Mutations in a minibinder against a putative long tail fiber protein

The target is a putative long tail fiber protein from Alphaproteobacteria.

Target sequence: MATASNLAPFYRGDTKSFNLTFRDANGDPIDLSGHELWFTMKREIGDADDAAVLQKRIVFLPNAESAAGNGVLILDSSETSAIDPGTYYFDMQKVIPENPPLVTTLMSGRVSVLPDVTQRVS

Starting binder sequence: MIIEFNFYDKNGKFIGIFLMDDEDDVTQKEAEEFAENHKEITGENAKAEIKDGVLIIDTKPKGEDDD

The two are predicted to dock like this:
């Protein structure tokens, strides 16, 4: 039974960040301006979003980084402190807010949250 | 290590890549576990390989059967 964390495990209470890059099928940057990124962590795949242990939404600002297809997802210390240690299902989705919205699942997997006893001081 | 996802539309057309920087280097065994977790979550097969220090996840590993 696979229990491995697909992303580097992070300690509860630590700031976790992900540097993101988006390219289209031609290899050109995707202008992220106004697009949204949703990061969701759940105990079970079938849980409703309102039962997720974490759901973070960011909107990419109309700036040079977004125009270059670059972004950062940051999980703040207060957000990671609210998650009990354990292994969770996660996904990342990009949303283009059209009518209807254009939703693309970027990645999905499992990620582990570790206890934050003394690890912060290192 | 950089993780690269090739993602496709519902008709199987390649629409782009998503790159994410992660703290840890990944072994081939860990890459294969990524594909196993993908199948558990989505029900779809994936191919995971490490090439030139990049973990590449392809969610349509048998090529482009779709047009």
């Amino acid at each position: 039974m696979a229990t491995a964390s697909n992303l580097a495990p992070f300690y509860r209470g630590d700031t976790k960040s992900f540097n993101l890059t988006f390219r289209d099928a031609n290899g050109d940057p995707i202008d992220l301006s106004g697009h949204e990124l949703w990061f969701t962590m759940k105990r079970e795949i079938g849980d409703a979003d309102d039962a997720a242990v974490l759901q973070k939404r960011i909107v990419f600002l109309p700036n040079a980084e977004s125009a270059a297809g670059n972004g950062v997802l940051i999980l703040d210390s207060s957000e990671t402190s609210a998650i009990d240690p354990g292994t969770y299902y996660f996904d990342m989705q990009k949303v283009i807010p059209e009518n209807p919205p254009l939703v693309t699942t970027l990645m999905s997997g499992r990620v582990s949250v570790l206890p934050d006893v003394t690890q912060r001081v290192s | 290590m950089i993780i690269e996802f090739n993602f496709y539309d519902k008709n199987g057309k390649f629409i782009g890549i998503f790159l994410m920087d992660d703290e840890d280097d990944v072994t081939q065994k860990e890459a294969e576990e990524f594909a196993e977790n993908h199948k558990e979550i989505t029900g779809e097969n994936a191919k995971a390989e490490i090439k030139d220090g990049v973990l590449i996840i392809d969610t349509k590993p048998k090529g482009e059967d779709d047009d």

All structures and changes in binding described here are computational predictions, and none has been checked by measurement.

The first trial, M20Q, is strongly disfavored by the calculation. In the binder's second strand, M20 rests against target residues F18, L20, M92 and M107. Glutamine is similar in length but ends in a polar amide, probably a poor match for these hydrophobic neighbors. The variant has no reliably modelled pose, and the starting design remains the running best.

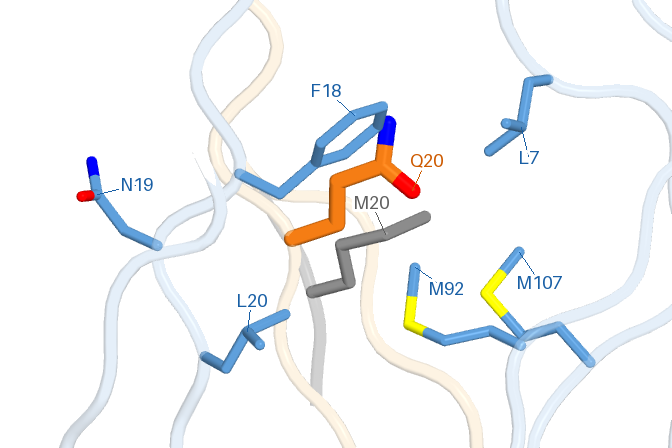
Binder mutation M20Q, with the old side chain in gray, the new one in orange, and target residues including F18, L20, M92 and M107 in blue. In every panel, a dashed line is a polar contact in that particular model; a bond that most other predictions lack is treated as absent in the text.

With I41W, predicted affinity falls. I41, in the binder's first helix, lies against target I45, Y89, S108 and G109. The much larger indole may not fit there, although the mutant complex is too uncertain to show a clash.

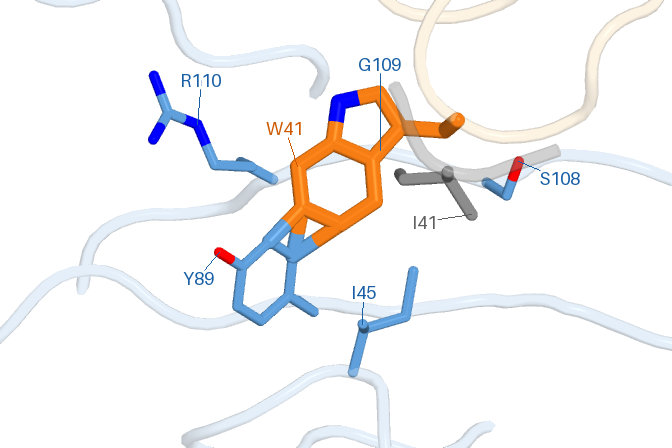
Binder mutation I41W with target I45, Y89, S108 and G109.

N37E is predicted to impair binding. From the same helix, N37 hydrogen-bonds to target N6 and packs against both N6 and R110. No dependable pose emerges for the glutamate variant. An amide can donate a hydrogen bond whereas a carboxylate cannot, which may matter more than any attraction to the arginine.

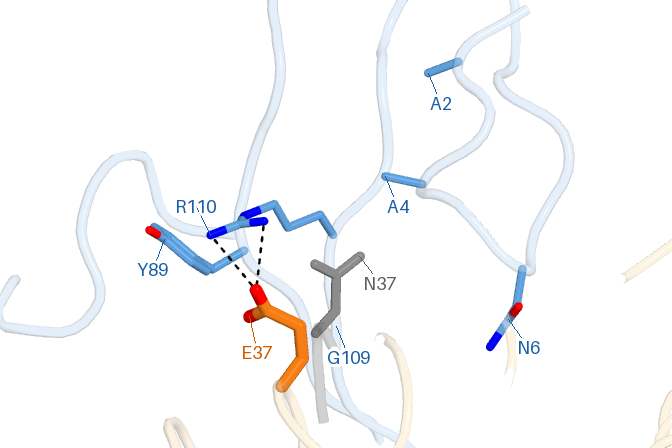
Binder mutation N37E with target N6 and R110.

F14I leaves predicted affinity about the same and is not kept. Binder loop residue F14 touches target A25, whereas isoleucine finds no lasting contact, and binder I17 also stops packing against target R23. The design appears to tolerate these losses.

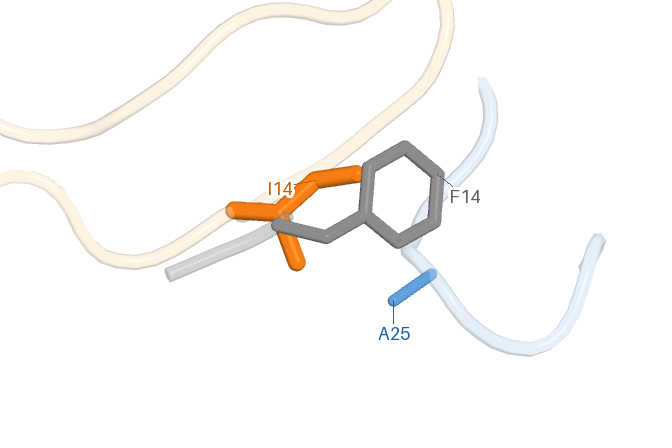
Binder mutation F14I with target A25.

The calculation is also indifferent to I41S, so isoleucine stays. Serine gives up the packing against target I45 and Y89 and only grazes S108 and G109. Binder N37 loses touch with target R110, and binder E40 loses its hydrogen bond to target Y89. Taken with I41W, this suggests that excess bulk at position 41 costs more than lost contact.

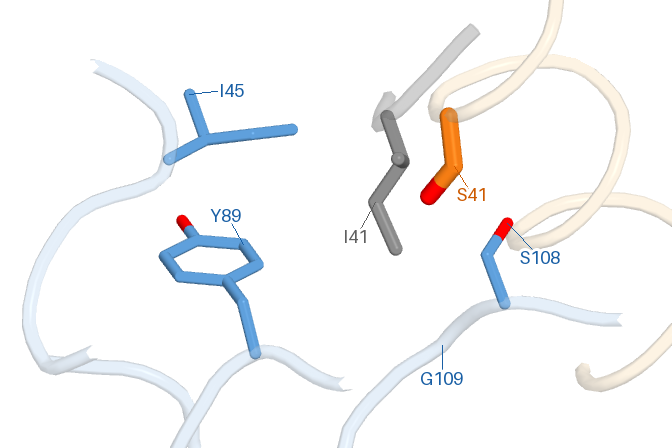
Binder mutation I41S with target I45, Y89, S108 and G109.

The modelled interaction gets weaker with D22P. At the end of the binder's second strand, D22 packs against target A8, hydrogen-bonds to its backbone and forms a salt bridge with target K16. Proline removes the charge and constrains the main chain. Either could be responsible, as the variant cannot be placed with confidence.

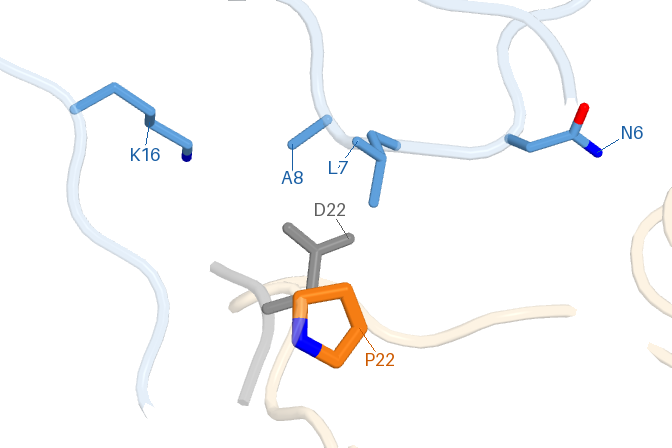
Binder mutation D22P with target A8 and K16.

Predicted affinity falls sharply with L19P. Binder L19 packs against target T21 and pairs with it backbone to backbone, helping join the second strand to a target strand. Proline lacks an amide hydrogen and fits poorly within a sheet, so it probably disrupts this pairing, though its own contacts are unresolved.

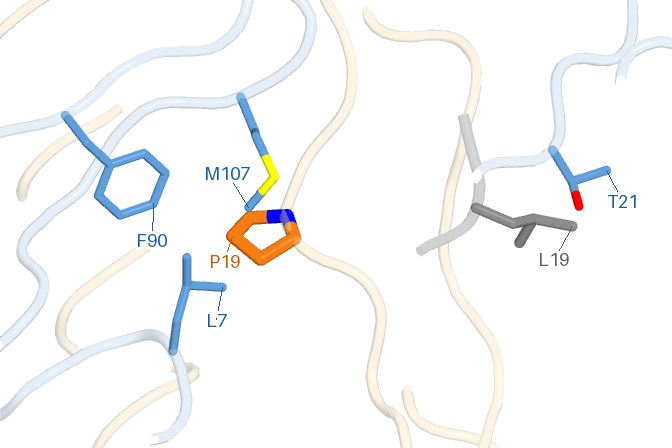
Binder mutation L19P, laid onto the earlier design's pose, with target L7, T21, F90 and M107.

D24W is disfavored by the calculation. D24 sits in the loop after the binder's second strand and touches target A8. A bulky ring may be hard to accommodate in place of this small, charged group, but there is no trustworthy pose against which to check that idea.

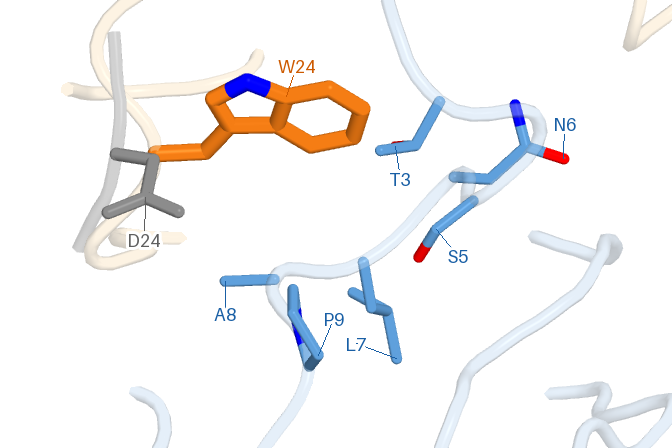
Binder mutation D24W with target N6, L7, A8 and P9.

F5L weakens the modelled interaction. F5 reaches from the binder's first strand to target M107, while the leucine variant's placement is uncertain. Aromatic rings pack well against methionine, so hydrophobic character alone may not be enough here.

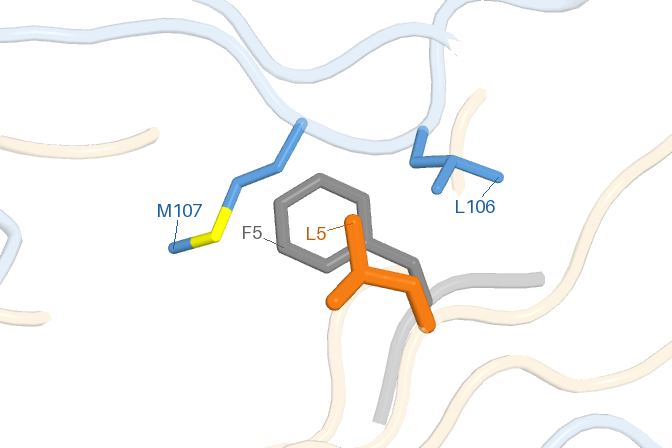
Binder mutation F5L with target L106 and M107.

With V26Y, predicted affinity rises. Valine in this binder loop has no consistent contact with the target, but tyrosine hydrogen-bonds to the backbone of target N6. Binder F34 also gains packing against target L7. The longer reach and polar tip seem to outweigh the loss of binder I17's packing against target R23 and binder E23's salt bridge to target K16. This variant becomes the running best.

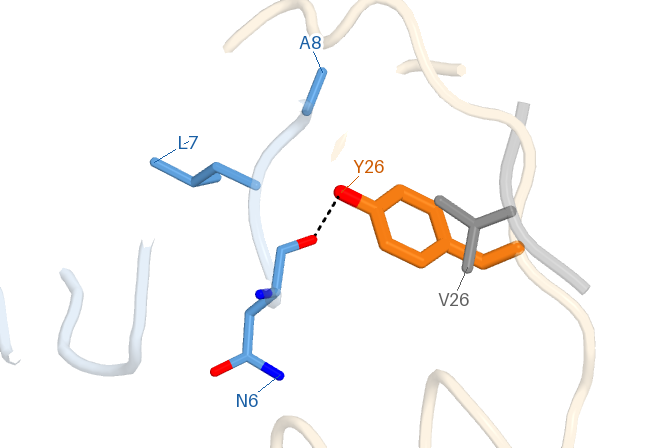
Binder mutation V26Y with target N6, L7 and A8.

F18W, made on that background, is predicted to impair binding and is dropped. Either ring at this second-strand position contacts target L20, F22, M92, L106 and M107, and tryptophan adds a hydrogen bond to the L106 backbone. However, binder M20 loses contact with target M92. The larger ring may disturb neighboring packing by more than its hydrogen bond repays.

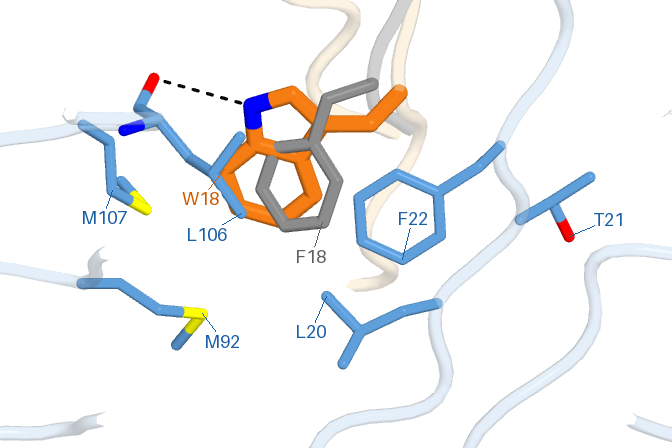
Binder mutation F18W with target L20, F22, M92, L106 and M107.

F14L is favored by the calculation and joins V26Y in the running best. Leucine keeps the contact with target A25 that isoleucine lost in the earlier background. Binder I17 again packs against target R23, and the salt bridge from binder E23 to target K16 returns, although binder F18 loses contact with target M92. Leucine may suit this loop because it is smaller than phenylalanine yet branches farther from the backbone than isoleucine.

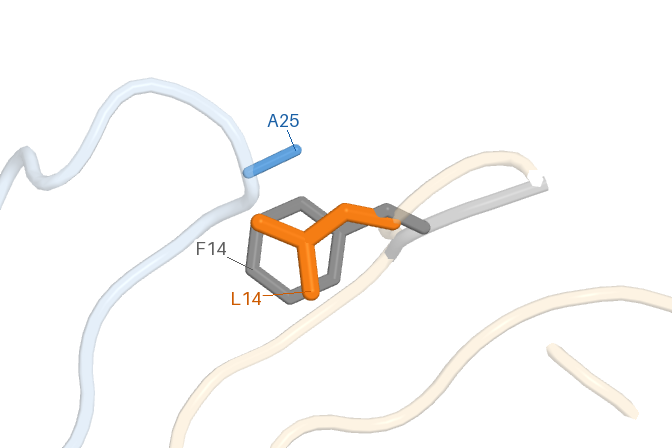
Binder mutation F14L with target A25.

The modelled interaction gets stronger with F7H, which is carried forward. In the binder's first strand, F7 packs against target L106. Histidine preserves that packing and adds a hydrogen bond to the L106 backbone, while binder F18 regains target M92. The contrast with F18W suggests that a new hydrogen bond helps here when the surrounding packing survives.

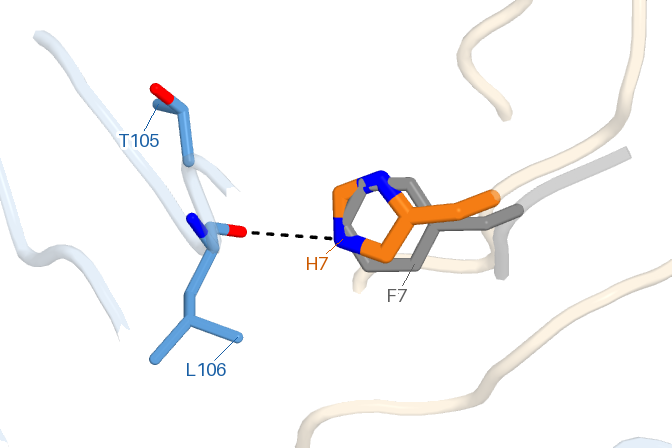
Binder mutation F7H with target T105 and L106.

M20P is predicted to impair binding severely. In the running best, binder M20 touches target L7, F18, L20, M92 and M107. Proline reaches only M107, and binder I3 loses its own contact with that residue. As with glutamine, the likely cost is the loss of a long nonpolar side chain, here perhaps compounded by distortion of the strand.

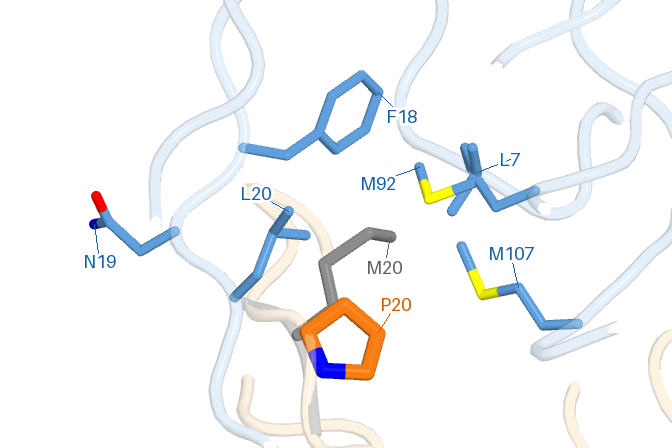
Binder mutation M20P with target L7, F18, L20, M92 and M107.

E40I makes little difference to predicted affinity and is not adopted. Binder helix residue E40 now only brushes target I45 and Y89. Isoleucine brushes I45 alone, and binder N37 stops packing against target R110. The position seems too peripheral for added hydrophobicity to help.

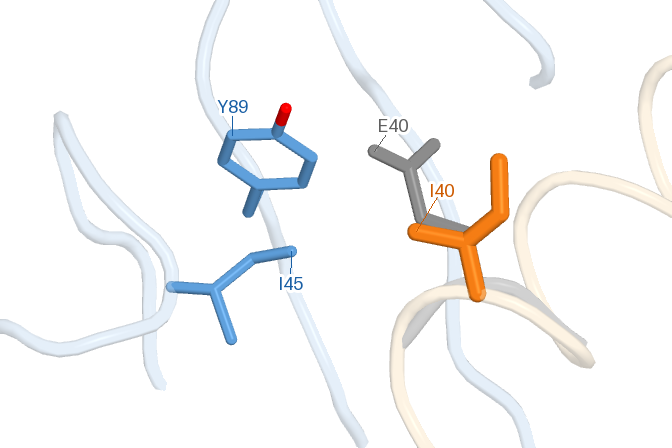
Binder mutation E40I with target I45 and Y89.

With I15L, the modelled interaction is essentially unchanged, and the running best stands. Both side chains at this position in the binder's second strand make only glancing contact with target A25, so moving the branch point probably alters little that the target encounters.

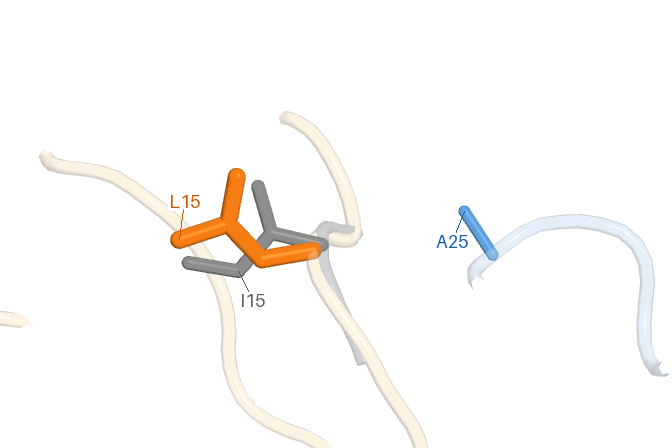
Binder mutation I15L with target A25.

The calculation strongly disfavors E30Y. Binder helix residue E30 has no persistent target contact, whereas tyrosine packs against target S5. Binder D22 gains a salt bridge to target K16, and binder Y26 a hydrogen bond to the backbone of target A8. Yet binder I3 loses target M107, and binder D21 loses side-chain hydrogen bonds to target N19. The interface may shift unfavorably, but these exchanges do not clearly explain so large a fall.

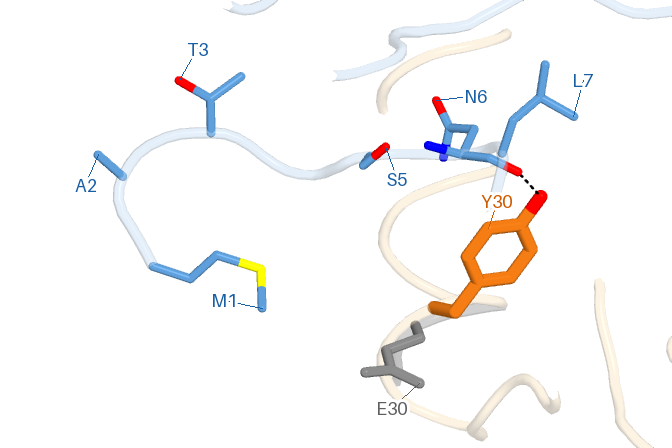
Binder mutation E30Y with target T3, S5, N6 and L7.

Predicted affinity falls with I3V. In the binder's first strand, I3 packs against target M107, which the shorter valine scarcely reaches. Binder M20 also loses target M92, and binder D21 loses side-chain hydrogen bonds to target N19. Even this small truncation appears to loosen the hydrophobic cluster, and isoleucine is retained.

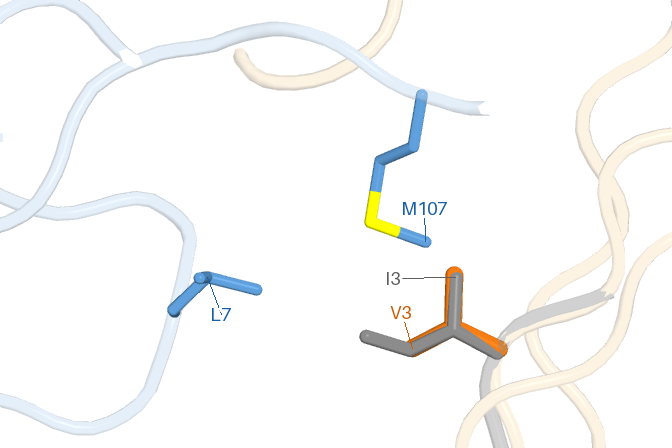
Binder mutation I3V with target L7 and M107.

D21E is neither favored nor disfavored, and aspartate stays. In the binder's second strand, D21 packs against target N19 and hydrogen-bonds to it through both backbone and side chain. Glutamate makes only faint contact with N19. The contacts do not explain why this costs so little, and they caution against blaming D21's lost bonds for the preceding outcomes.

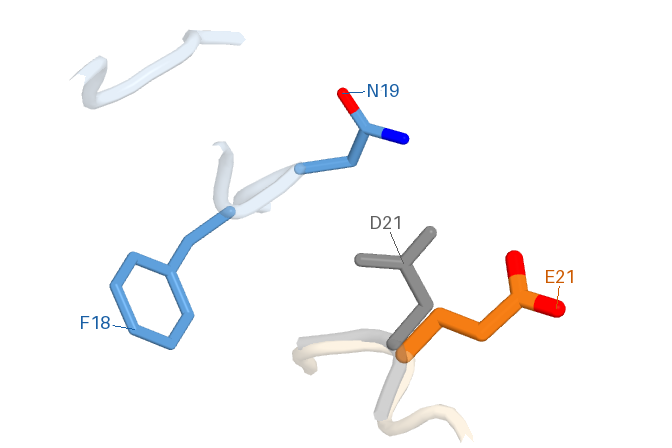
Binder mutation D21E with target F18 and N19.

The best design overall carries F7H, F14L and V26Y. Its predicted binding is far stronger than that of the start, and its interface is modelled with confidence.

Final binder sequence: MIIEFNHYDKNGKLIGIFLMDDEDDYTQKEAEEFAENHKEITGENAKAEIKDGVLIIDTKPKGEDDD

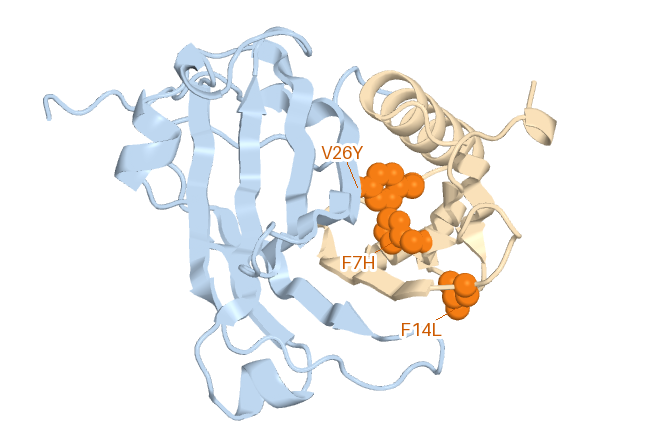
The whole final complex, with the target in pale blue, the binder in pale orange and the side chains that differ from the start as orange spheres.

Against this target, the predictions favor a binder strand whose residues 17, 19 and 21 pair with the backbone of target R23, T21 and N19. Between them, binder F18 and M20 cover the hydrophobic surface around target L20, M92 and M107, calling for a phenyl ring and a long nonpolar chain, respectively. Binder I3 and F5 add packing against target M107, and each is preferred to the smaller replacement tried. Binder F34 and H38 also touch that methionine, though neither is varied.

Around this center, the predictions favor side chains that hydrogen-bond to the target's backbone: binder H7 to L106, Y26 to N6 and D22 to A8. They also prefer leucine at binder position 14 and asparagine over glutamate at 37. Binder positions 15, 21 and 40 tolerate the replacements tried, and 41 accepts serine. The changes to avoid, by these calculations, are proline in the pairing strand, a polar amide at 20, tryptophan at 18, 24 or 41, and tyrosine at 30.